A site crowded with arginines poses an awkward chemical problem. Each has a charged tip and a long, flexible, partly greasy stem, and here they sit beside a patch of hydrophobic side chains. The target was an acyl-homoserine-lactone synthase from Rhodobacterales, and the binder was a 65-residue minibinder. All structures and effects below were computed, by predicting each complex and assessing its interface, rather than measured.

Target sequence: MIRIFEGRAIHQAPNLRDSMFRDRSAQFIDRHGWEITRDETGREIDQYDPLDPIYVIACDGDRHLGSLRLLPTTGRTMIAEHFAHLAPDGFARRGLMECTRFCIAPGAPSNVSTDLFRETFRLGLARGWDGALGIFDARMMRVYKRIGIAPKLISRDGEDRHAICLGEWTFSRQGLDRLSPRNTLPLAA

Starting binder: MKKKTYTREEVAEIVKENFEELMDSARTYGVSDFTLEEAVELILDFEDDLSADEVREALEEYRSR

A model of the two together, with the target as the first chain:
């Protein structure tokens, strides 16, 4: 099931919240080797989590299955503070979000990632947002292309598969339709 | 200029590494397989010095055991 937490609402589900933060530690520190830290209880929490971002969370009760985090580009963002060399002048605007910390729990069902993207596109359309920016290494473009949600590439800082890329996903009806479950046929009219 | 000539064994190692990275990344997004041609195309995105035939042959050997 997908839950959306805005403002401080995530703190009303402390077990789910901490399950997410521990899965972030497993993915970004243990698997991907990012040079970031975990706290004494094994949670990966960064300087952007206190900004009351929106969290889109796939869960089974208090067990995190996957998540992503959204911040408005009009506030503090990881892009502006750590990847400014990739950002075009004036990139921040109302209705443009930053998506970070895309995370899938070990052993999560195979549909969780597309469910997270689909609900995020649905949210963006409902709010009238233009889209989201994301930072990813170039190898991920292969995966985005395969699942039908390749972003527009804005910039990259090299040519090898480890180059860091800035991409933009447009929240559109067409994009939402591509994220429909594979076993779901169009409903009868 | 930057073109390298690889032995058959070197091609096999390059392709194996690329495919394993591709599969690891893809699992995060619920993708569990690729057709042979999809995998060839995706590996060639980052391997300028290999041909499609080299990649396809190496993938066939890797997958056949």
């Amino acid at each position: 099931m997908i839950r959306i937490f805005e403002g401080r609402a995530i703190h009303q589900a402390p077990n789910l919240r901490d399950s997410m933060f521990r899965d972030r530690s497993a993915q970004f520190i243990d698997r991907h080797g990012w040079e970031i830290t975990r706290d004494e209880t094994g949670r990966e929490i960064d300087q952007y989590d206190p900004l009351d971002p929106i969290y889109v969370i796939a869960c089974d009760g208090d067990r995190h299955l996957g998540s992503l985090r959204l911040l408005p580009t009009t506030g503090r963002t990881m892009i502006a503070e750590h990847f400014a060399h990739l950002a075009p002048d004036g990139f921040a605007r109302r209705g443009l979000m930053e998506c970070t910390r895309f995370c899938i729990a070990p052993g999560a069902p195979s549909n969780v990632s597309t469910d997270l993207f689909r609900e995020t596109f649905r949210l963006g359309l409902a709010r009238g947002w233009d889209g989201a920016l994301g930072i990813f290494d170039a190898r991920m473009m292969r995966v985005y292309k395969r699942i039908g949600i390749a972003p527009k590439l804005i910039s990259r800082d090299g040519e090898d598969r480890h180059a860091i890329c800035l991409g933009e996903w447009t929240f559109s009806r067409q994009g939402l339709d591509r994220l429909s479950p594979r076993n779901t046929l169009p409903l009868a009219a | 200029m930057k073109k390298k000539t690889y032995t058959r064994e070197e091609v096999a190692e390059i392709v194996k590494e690329n495919f394993e990275e591709l599969m690891d990344s893809a699992r995060t997004y619920g993708v569990s397989d690729f057709t042979l041609e999809e995998a060839v195309e995706l590996i060639l995105d980052f391997e300028d010095d290999l041909s499609a035939d080299e990649v396809r042959e190496a993938l066939e050997e890797y997958r056949s055991r």

Each design was made from the best one so far, which I call the parent. Substituted residues always belong to the binder.

The first design changed Ser32 to Gly in the loop between helices 1 and 2. The starting binder could not be placed reliably on the target, so Ser32 had no assignable contacts. Predicted affinity improved greatly, and this became the parent. Gly32 only grazed target Arg146, so contacts hardly explained the gain. Glycine may have allowed a loop shape that serine disfavored.

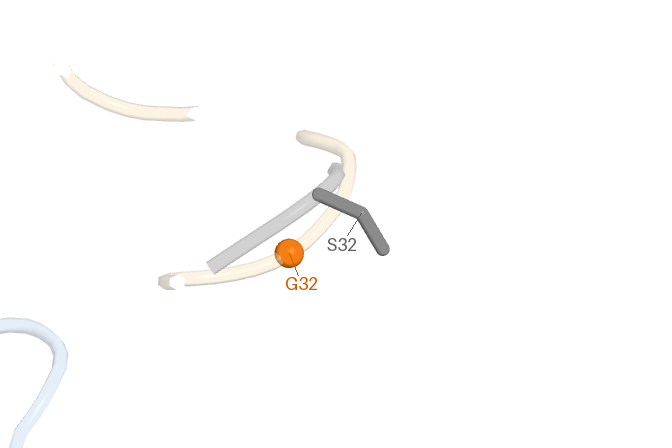
Ser32 to Gly, with the old side chain in gray and the new in orange; target residues, blue in close-ups, are too distant to appear here. Each close-up shows one of several predicted models, with close polar atoms joined by dashes; the description keeps to bonds found in a majority of the models.

The next design combined Tyr29 to Leu, Gly30 to Tyr, Glu38 to Arg and Glu47 to Trp. Tyr29, on helix 1, had nestled against target Phe102, Ile104, Met140 and Val143, with a hydrogen bond to Gln27 and a backbone one to Ser113. Gly30 had brushed target Ser110, while Glu38 and Glu47 had formed salt bridges with target Arg146 and Arg161, respectively. These changes sharply decreased predicted affinity. No dependable binding mode remained, plausibly because an aromatic anchor and favorable charges disappeared together.

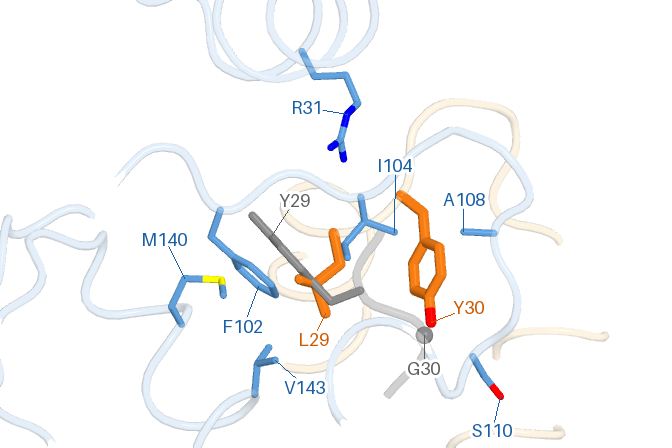
Tyr29 to Leu and Gly30 to Tyr, near target Phe102, Ile104, Ser110 and Met140.

Then came Asn18 to Gln and Glu21 to Gln on helix 1, with Asp33 to Gln in the loop. Asn18 had hydrogen-bonded to target Arg142 and leaned on Arg161, Glu21 had salt-bridged target Arg139 and Arg161, and Asp33 had made a backbone hydrogen bond with target Arg146. One would expect this variant to bind more weakly than the parent. Gln18 and Gln33 preserved their predecessors' contacts. Gln21 touched target Arg139 and hydrogen-bonded to Arg142, but an amide cannot form salt bridges, which was probably the cost.

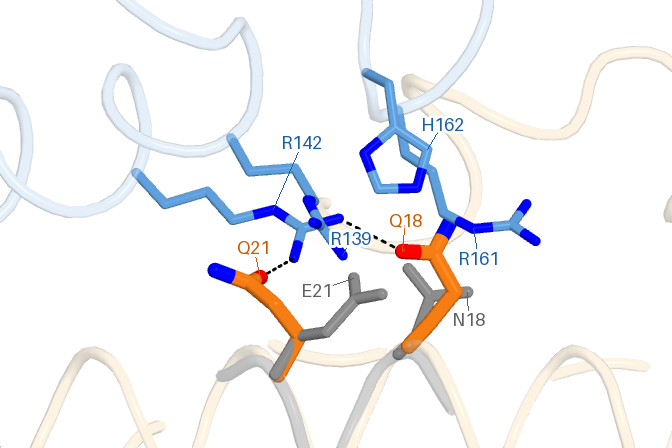
Glu21 to Gln and Asn18 to Gln, with target Arg139, Arg142 and Arg161.

Asn18 to Tyr and Glu21 to Asp revisited those arginine-facing positions, alongside Val31 to Leu. In the loop, Val31 had rested on target Arg146 and Ile147. Modelled affinity fell below the parent's. Tyr18 lost the hydrogen bond to target Arg142, the shorter Asp21 salt-bridged only target Arg161, and Leu31 traded target Ile147 for Val143. Binder Glu47 also lost its salt bridge, so a thinner polar network may have been responsible.

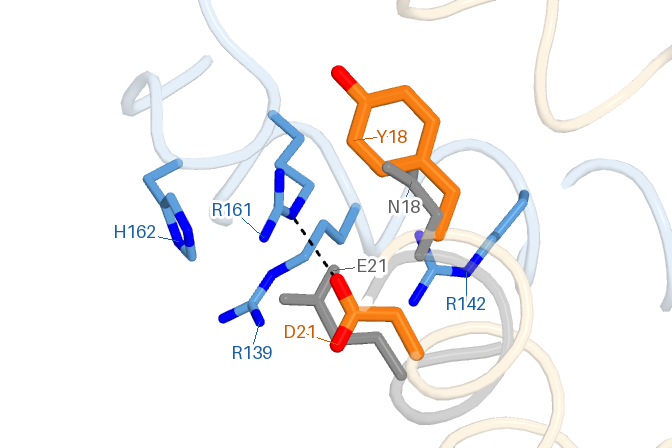
Glu21 to Asp and Asn18 to Tyr, with target Arg139, Arg142 and Arg161.

Another design carried Thr28 to Ile, Tyr29 to Phe and Asp45 to Trp. Thr28 and Tyr29 had hydrogen-bonded to target Arg31 and Gln27, respectively, and Asp45 on helix 2 had paired with target Lys145. The substitutions lowered computed affinity. Ile28 still touched target Arg31, Phe29 kept the hydrophobic contacts, and Trp45 lay against target Met141 and Lys145. Packing apparently did not repay the lost polar bonds.

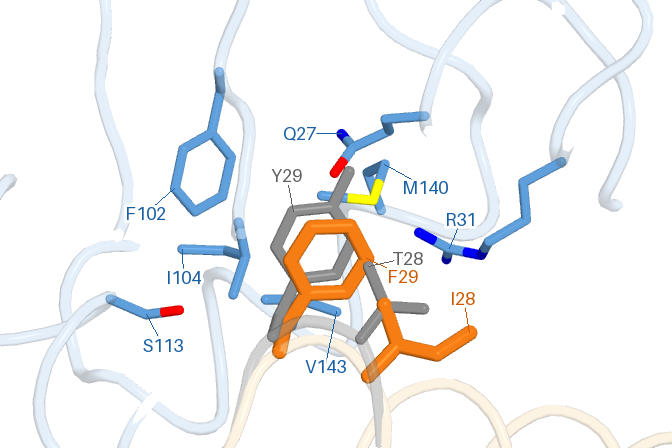
Tyr29 to Phe and Thr28 to Ile, with target Gln27, Arg31, Phe102 and Met140.

Asn18 to Tyr and Glu21 to Asp returned at the target's arginines, now with Tyr29 to Gln at its hydrophobic patch. Much weaker binding would be expected than for the parent. The binder had no trustworthy placement. Since the first two substitutions had been compatible with docking before, suspicion fell on putting a polar amide where the ring had been.

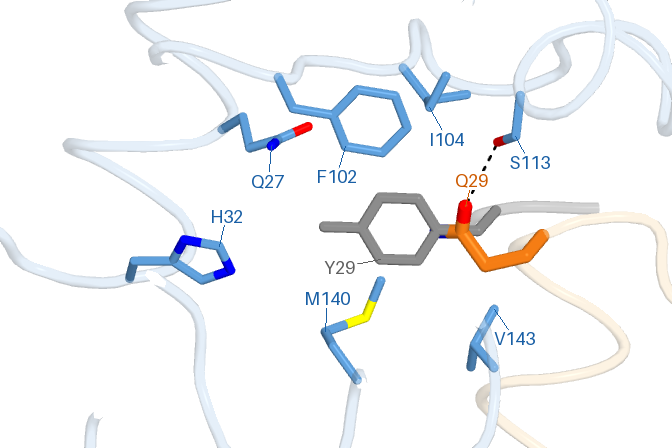
Tyr29 to Gln, among target Gln27, Phe102, Ile104 and Met140.

Glu21 to Tyr, Leu22 to Asp and Thr28 to Glu all lay on helix 1. Glu21 had paired with target Arg139 and Arg161, Leu22 had touched target Arg142, and Thr28 had bonded to target Arg31. Predicted affinity diminished. The binder shifted, with Asp22 salt-bridging target Arg142 and Glu28 pairing with target Arg31 and Arg139. However, Tyr21 merely lay against target Arg161 and His162, and binder Asp24 lost its bridge to target Arg31. New charge pairs seemingly could not replace the old arrangement.

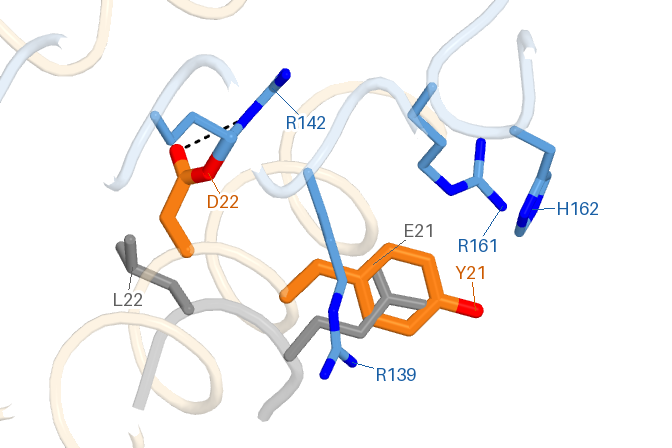
Glu21 to Tyr and Leu22 to Asp, with target Arg139, Arg142, Arg161 and His162.

Gly30 to Ala was tested alone, at a loop position that had skimmed target Ser110. It left predicted affinity essentially unaltered and was not kept. Ala30 lightly touched target Ile104, Ala108, Pro109 and Ser110, while binder Asp24 and Thr28 lost their polar bonds to target Arg31. Gains and losses may have cancelled.

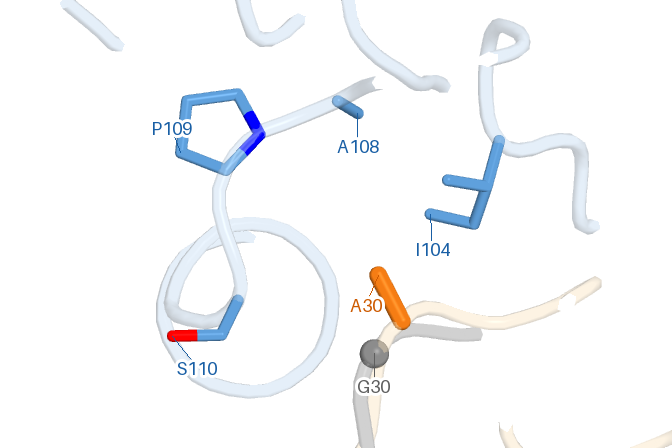
Gly30 to Ala, beside target Ile104, Ala108, Pro109 and Ser110.

Next were Glu21 to Gln, Tyr29 to Val and Val31 to Glu. On the target, the old residues had engaged Arg139 and Arg161, the hydrophobic patch, and Arg146 and Ile147, respectively. One would expect far weaker binding from this design. No credible complex emerged. Valine probably could not fill the ring's space, though either charge change could have contributed.

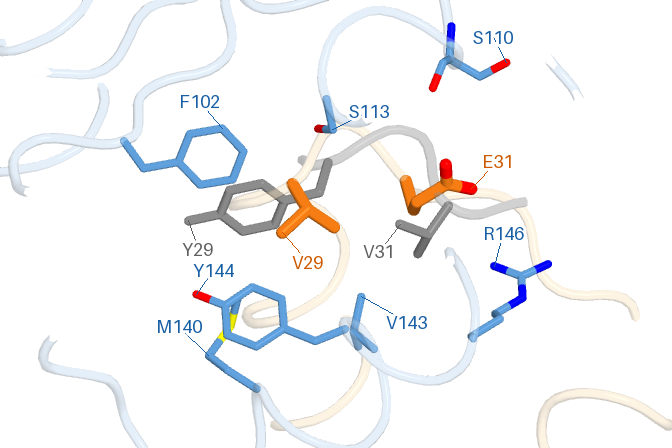
Tyr29 to Val and Val31 to Glu, with target Phe102, Met140, Val143 and Arg146.

Thr28 to Gly, Tyr29 to Phe and Phe34 to Gln followed. Thr28 and Tyr29 had bonded to target Arg31 and Gln27, and Phe34 in the loop had lain against target Arg146. Computed affinity dropped steeply, leaving the binder's position uncertain. Phe29 had docked in an earlier design, so the extra damage may have come from glycine loosening helix 1 or glutamine replacing a nonpolar contact.

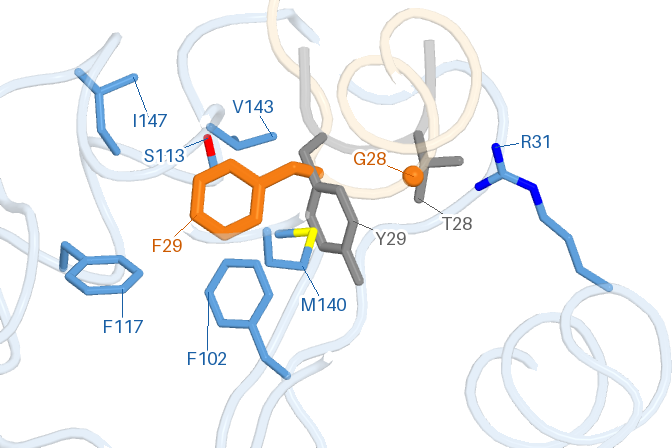
Tyr29 to Phe and Thr28 to Gly, with target Arg31, Phe102 and Met140.

Thr28 to Ser, Phe34 to Leu and Glu47 to Arg altered the partners of target Arg31, Arg146 and Arg161, respectively. Together they greatly decreased modelled affinity. There was no reliable interface to inspect, but smaller side chains may have packed less well, and Arg47 could have repelled target Arg161.

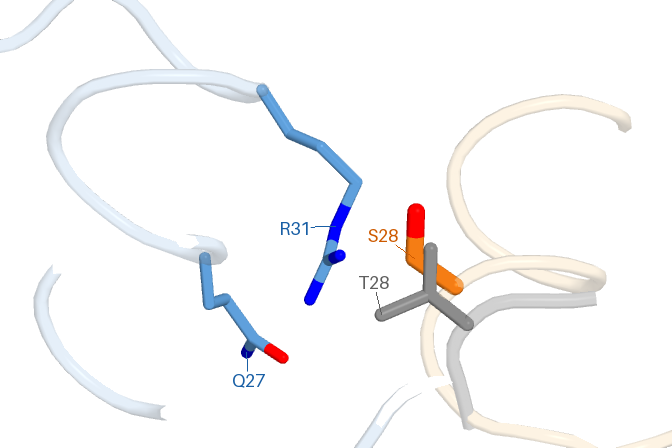
Thr28 to Ser, beside target Gln27 and Arg31.

Thr28 to Ser and Phe34 to Leu were then joined by Glu21 to Tyr, replacing the acid that had paired with target Arg139 and Arg161. This variant would be expected to bind far more weakly than the parent. Again no placement was convincing. As binder Glu47 was intact here, the shared pair of substitutions looked suspect, although neither was isolated.

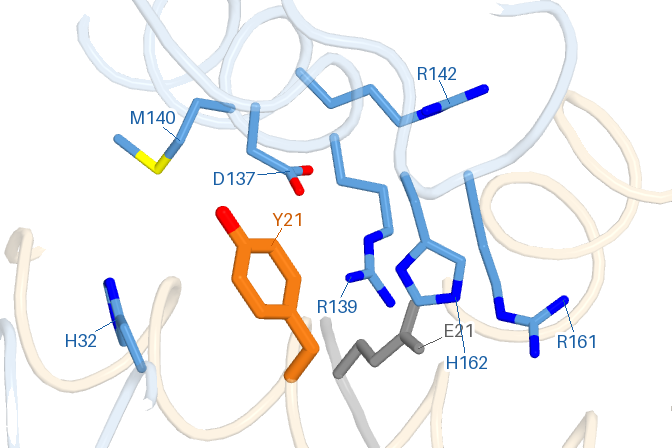
Glu21 to Tyr, near target Arg139, Arg142, Arg161 and His162.

Glu47 to Tyr, on its own, replaced a loop residue that had salt-bridged target Arg161. Predicted affinity was about the same, and the parent stayed. Tyr47 hydrogen-bonded to that arginine, while binder Leu-free position 18, still asparagine, lost contact with it. A negative charge at position 47 thus seemed dispensable.

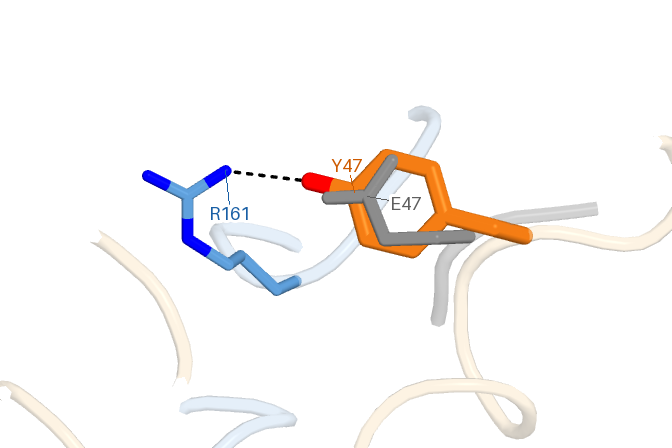
Glu47 to Tyr, beside target Arg161.

The following design combined Phe19 to Tyr, Gly30 to Ala and Leu42 to Phe. Phe19 had made no persistent target contact, Gly30 had brushed target Ser110, and Leu42 on helix 2 had met target Arg142 through packing and a backbone hydrogen bond. The changes increased predicted affinity, and all three entered the parent. Phe42 lay against target Arg139 and Arg142, whereas Tyr19 stayed off the target and Ala30 made only glancing contacts. Binder Glu41 gained a salt bridge to target Arg142, and binder Glu47 lost its own. Aromatic rings suit arginine's flat, cationic tip, making Phe42 a plausible but unproven contributor.

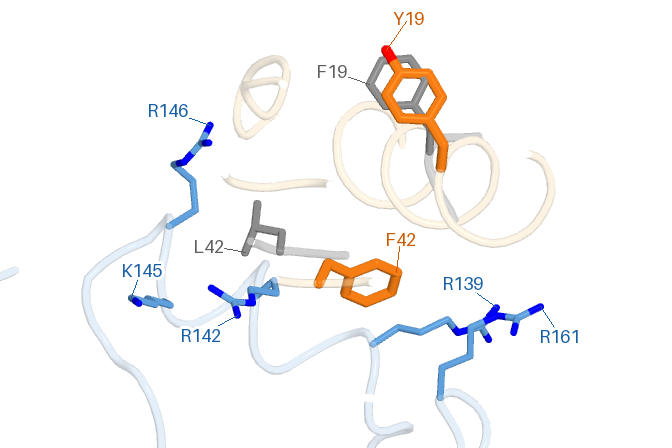
Leu42 to Phe and Phe19 to Tyr, with target Arg139, Arg142 and Lys145.

On this parent came Ser25 to Thr, Phe34 to Glu and Glu38 to Asp. Ser25 had just reached target Val143, Phe34 had covered target Arg142 and Arg146, and Glu38 had salt-bridged the latter. One would expect weaker binding here. Thr25 made only faint contacts, while both new acids paired with target Arg142, and Asp38 also with Lys145. Abandoning target Arg146 probably outweighed the new salt bridges.

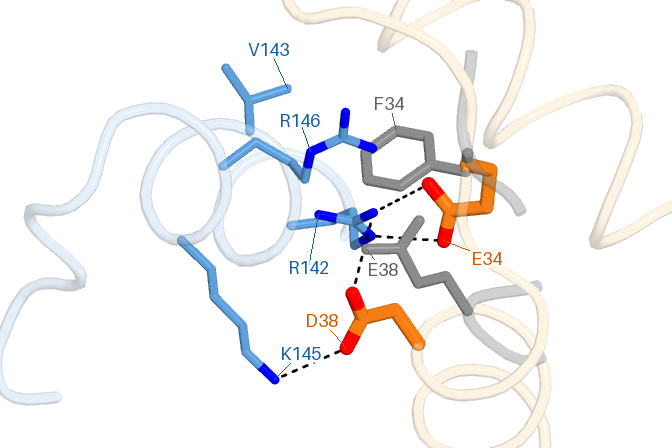
Phe34 to Glu and Glu38 to Asp, with target Arg142, Lys145 and Arg146.

Glu21 to Asn, Tyr29 to Val and Glu38 to Trp came next. Glu21 had engaged target Arg139, Arg161 and His162, Tyr29 the hydrophobic patch, and Glu38 target Arg146. Modelled affinity fell far below the parent's. Docking became unreliable, perhaps because separate parts of the interface were stripped at once.

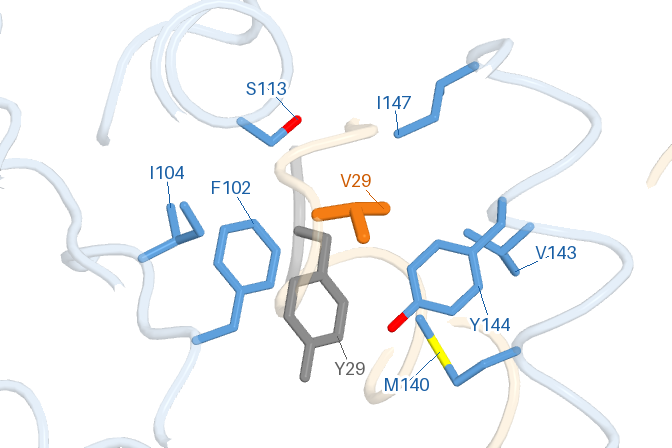
Tyr29 to Val, among target Phe102, Ile104, Met140 and Val143.

Tyr29 to Lys, Glu38 to Trp and Phe42 to Gln changed the residues facing the target's hydrophobic patch, its Arg146, and its Arg139 and Arg142, respectively. They severely reduced computed affinity. No well-defined complex was found. Burying lysine's charge among nonpolar residues would be costly, and the other substitutions likely added to the loss.

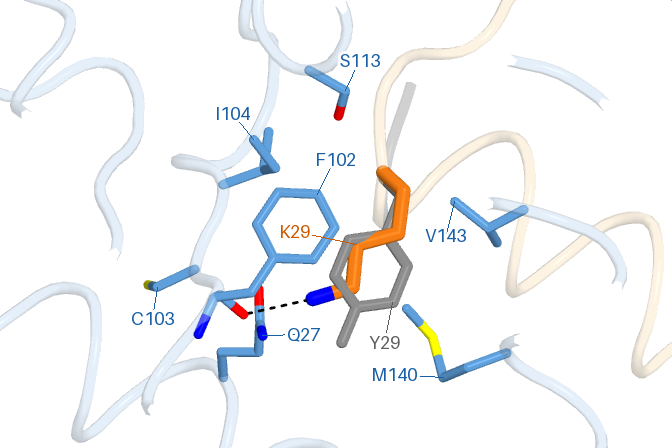
Tyr29 to Lys, among target Gln27, Phe102, Ile104 and Met140.

Another design brought together Lys16 to Arg, Asn18 to Leu, Ser25 to Leu and Phe34 to Met. Lys16 had lacked a lasting target contact, Asn18 had leaned on target Arg161, Ser25 had grazed target Val143, and Phe34 had covered target Arg142 and Arg146. One would expect tighter binding than the parent's, and all four were kept. Leu25 settled against target Arg139 and Val143, Leu18 and Met34 retained contact with target Arg161 and Arg146, respectively, and Arg16 stayed clear. Binder Phe46 also reached target Arg139. Fuller nonpolar packing was a likely explanation, though no single substitution could be credited.

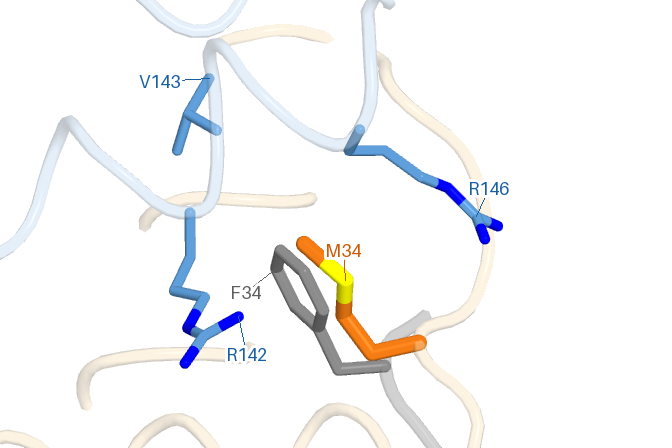
Phe34 to Met, with target Arg142, Val143 and Arg146.

That design was the best overall, with a confidently modelled interface and far better predicted binding than the start. It carried Arg16, Leu18, Tyr19, Leu25, Ala30, Gly32, Met34 and Phe42.

Final binder: MKKKTYTREEVAEIVRELYEELMDLARTYAVGDMTLEEAVEFILDFEDDLSADEVREALEEYRSR

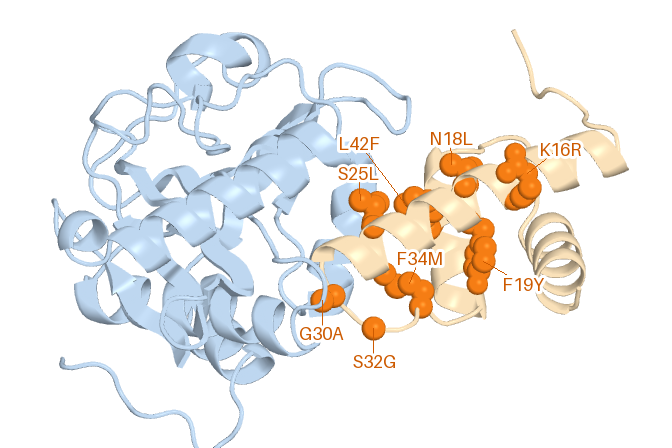
The final complex, with the target in pale blue, the binder in pale orange and side chains changed from the start as orange spheres.

The predictions favored binder Tyr29 on the target's hydrophobic patch, hydrogen-bonded to target Gln27, with binder Thr28 beside it and Gly32 in the following loop. They also favored well-placed acids: binder Glu21 against target Arg139 and Arg161, and binder Glu38 against target Arg146, supported by binder Glu17, Glu41 and Asp45. Nonpolar side chains at binder positions 18, 25, 31, 34, 42 and 46 packed along the target's arginines.

Every design that replaced binder Glu21, Thr28, Tyr29 or Glu38 was predicted to bind more weakly, although always with other substitutions present. The predictions therefore argued against losing the ring at position 29, trading those polar partners for bulk, or adding acids at the expense of existing packing simply because the site was positive.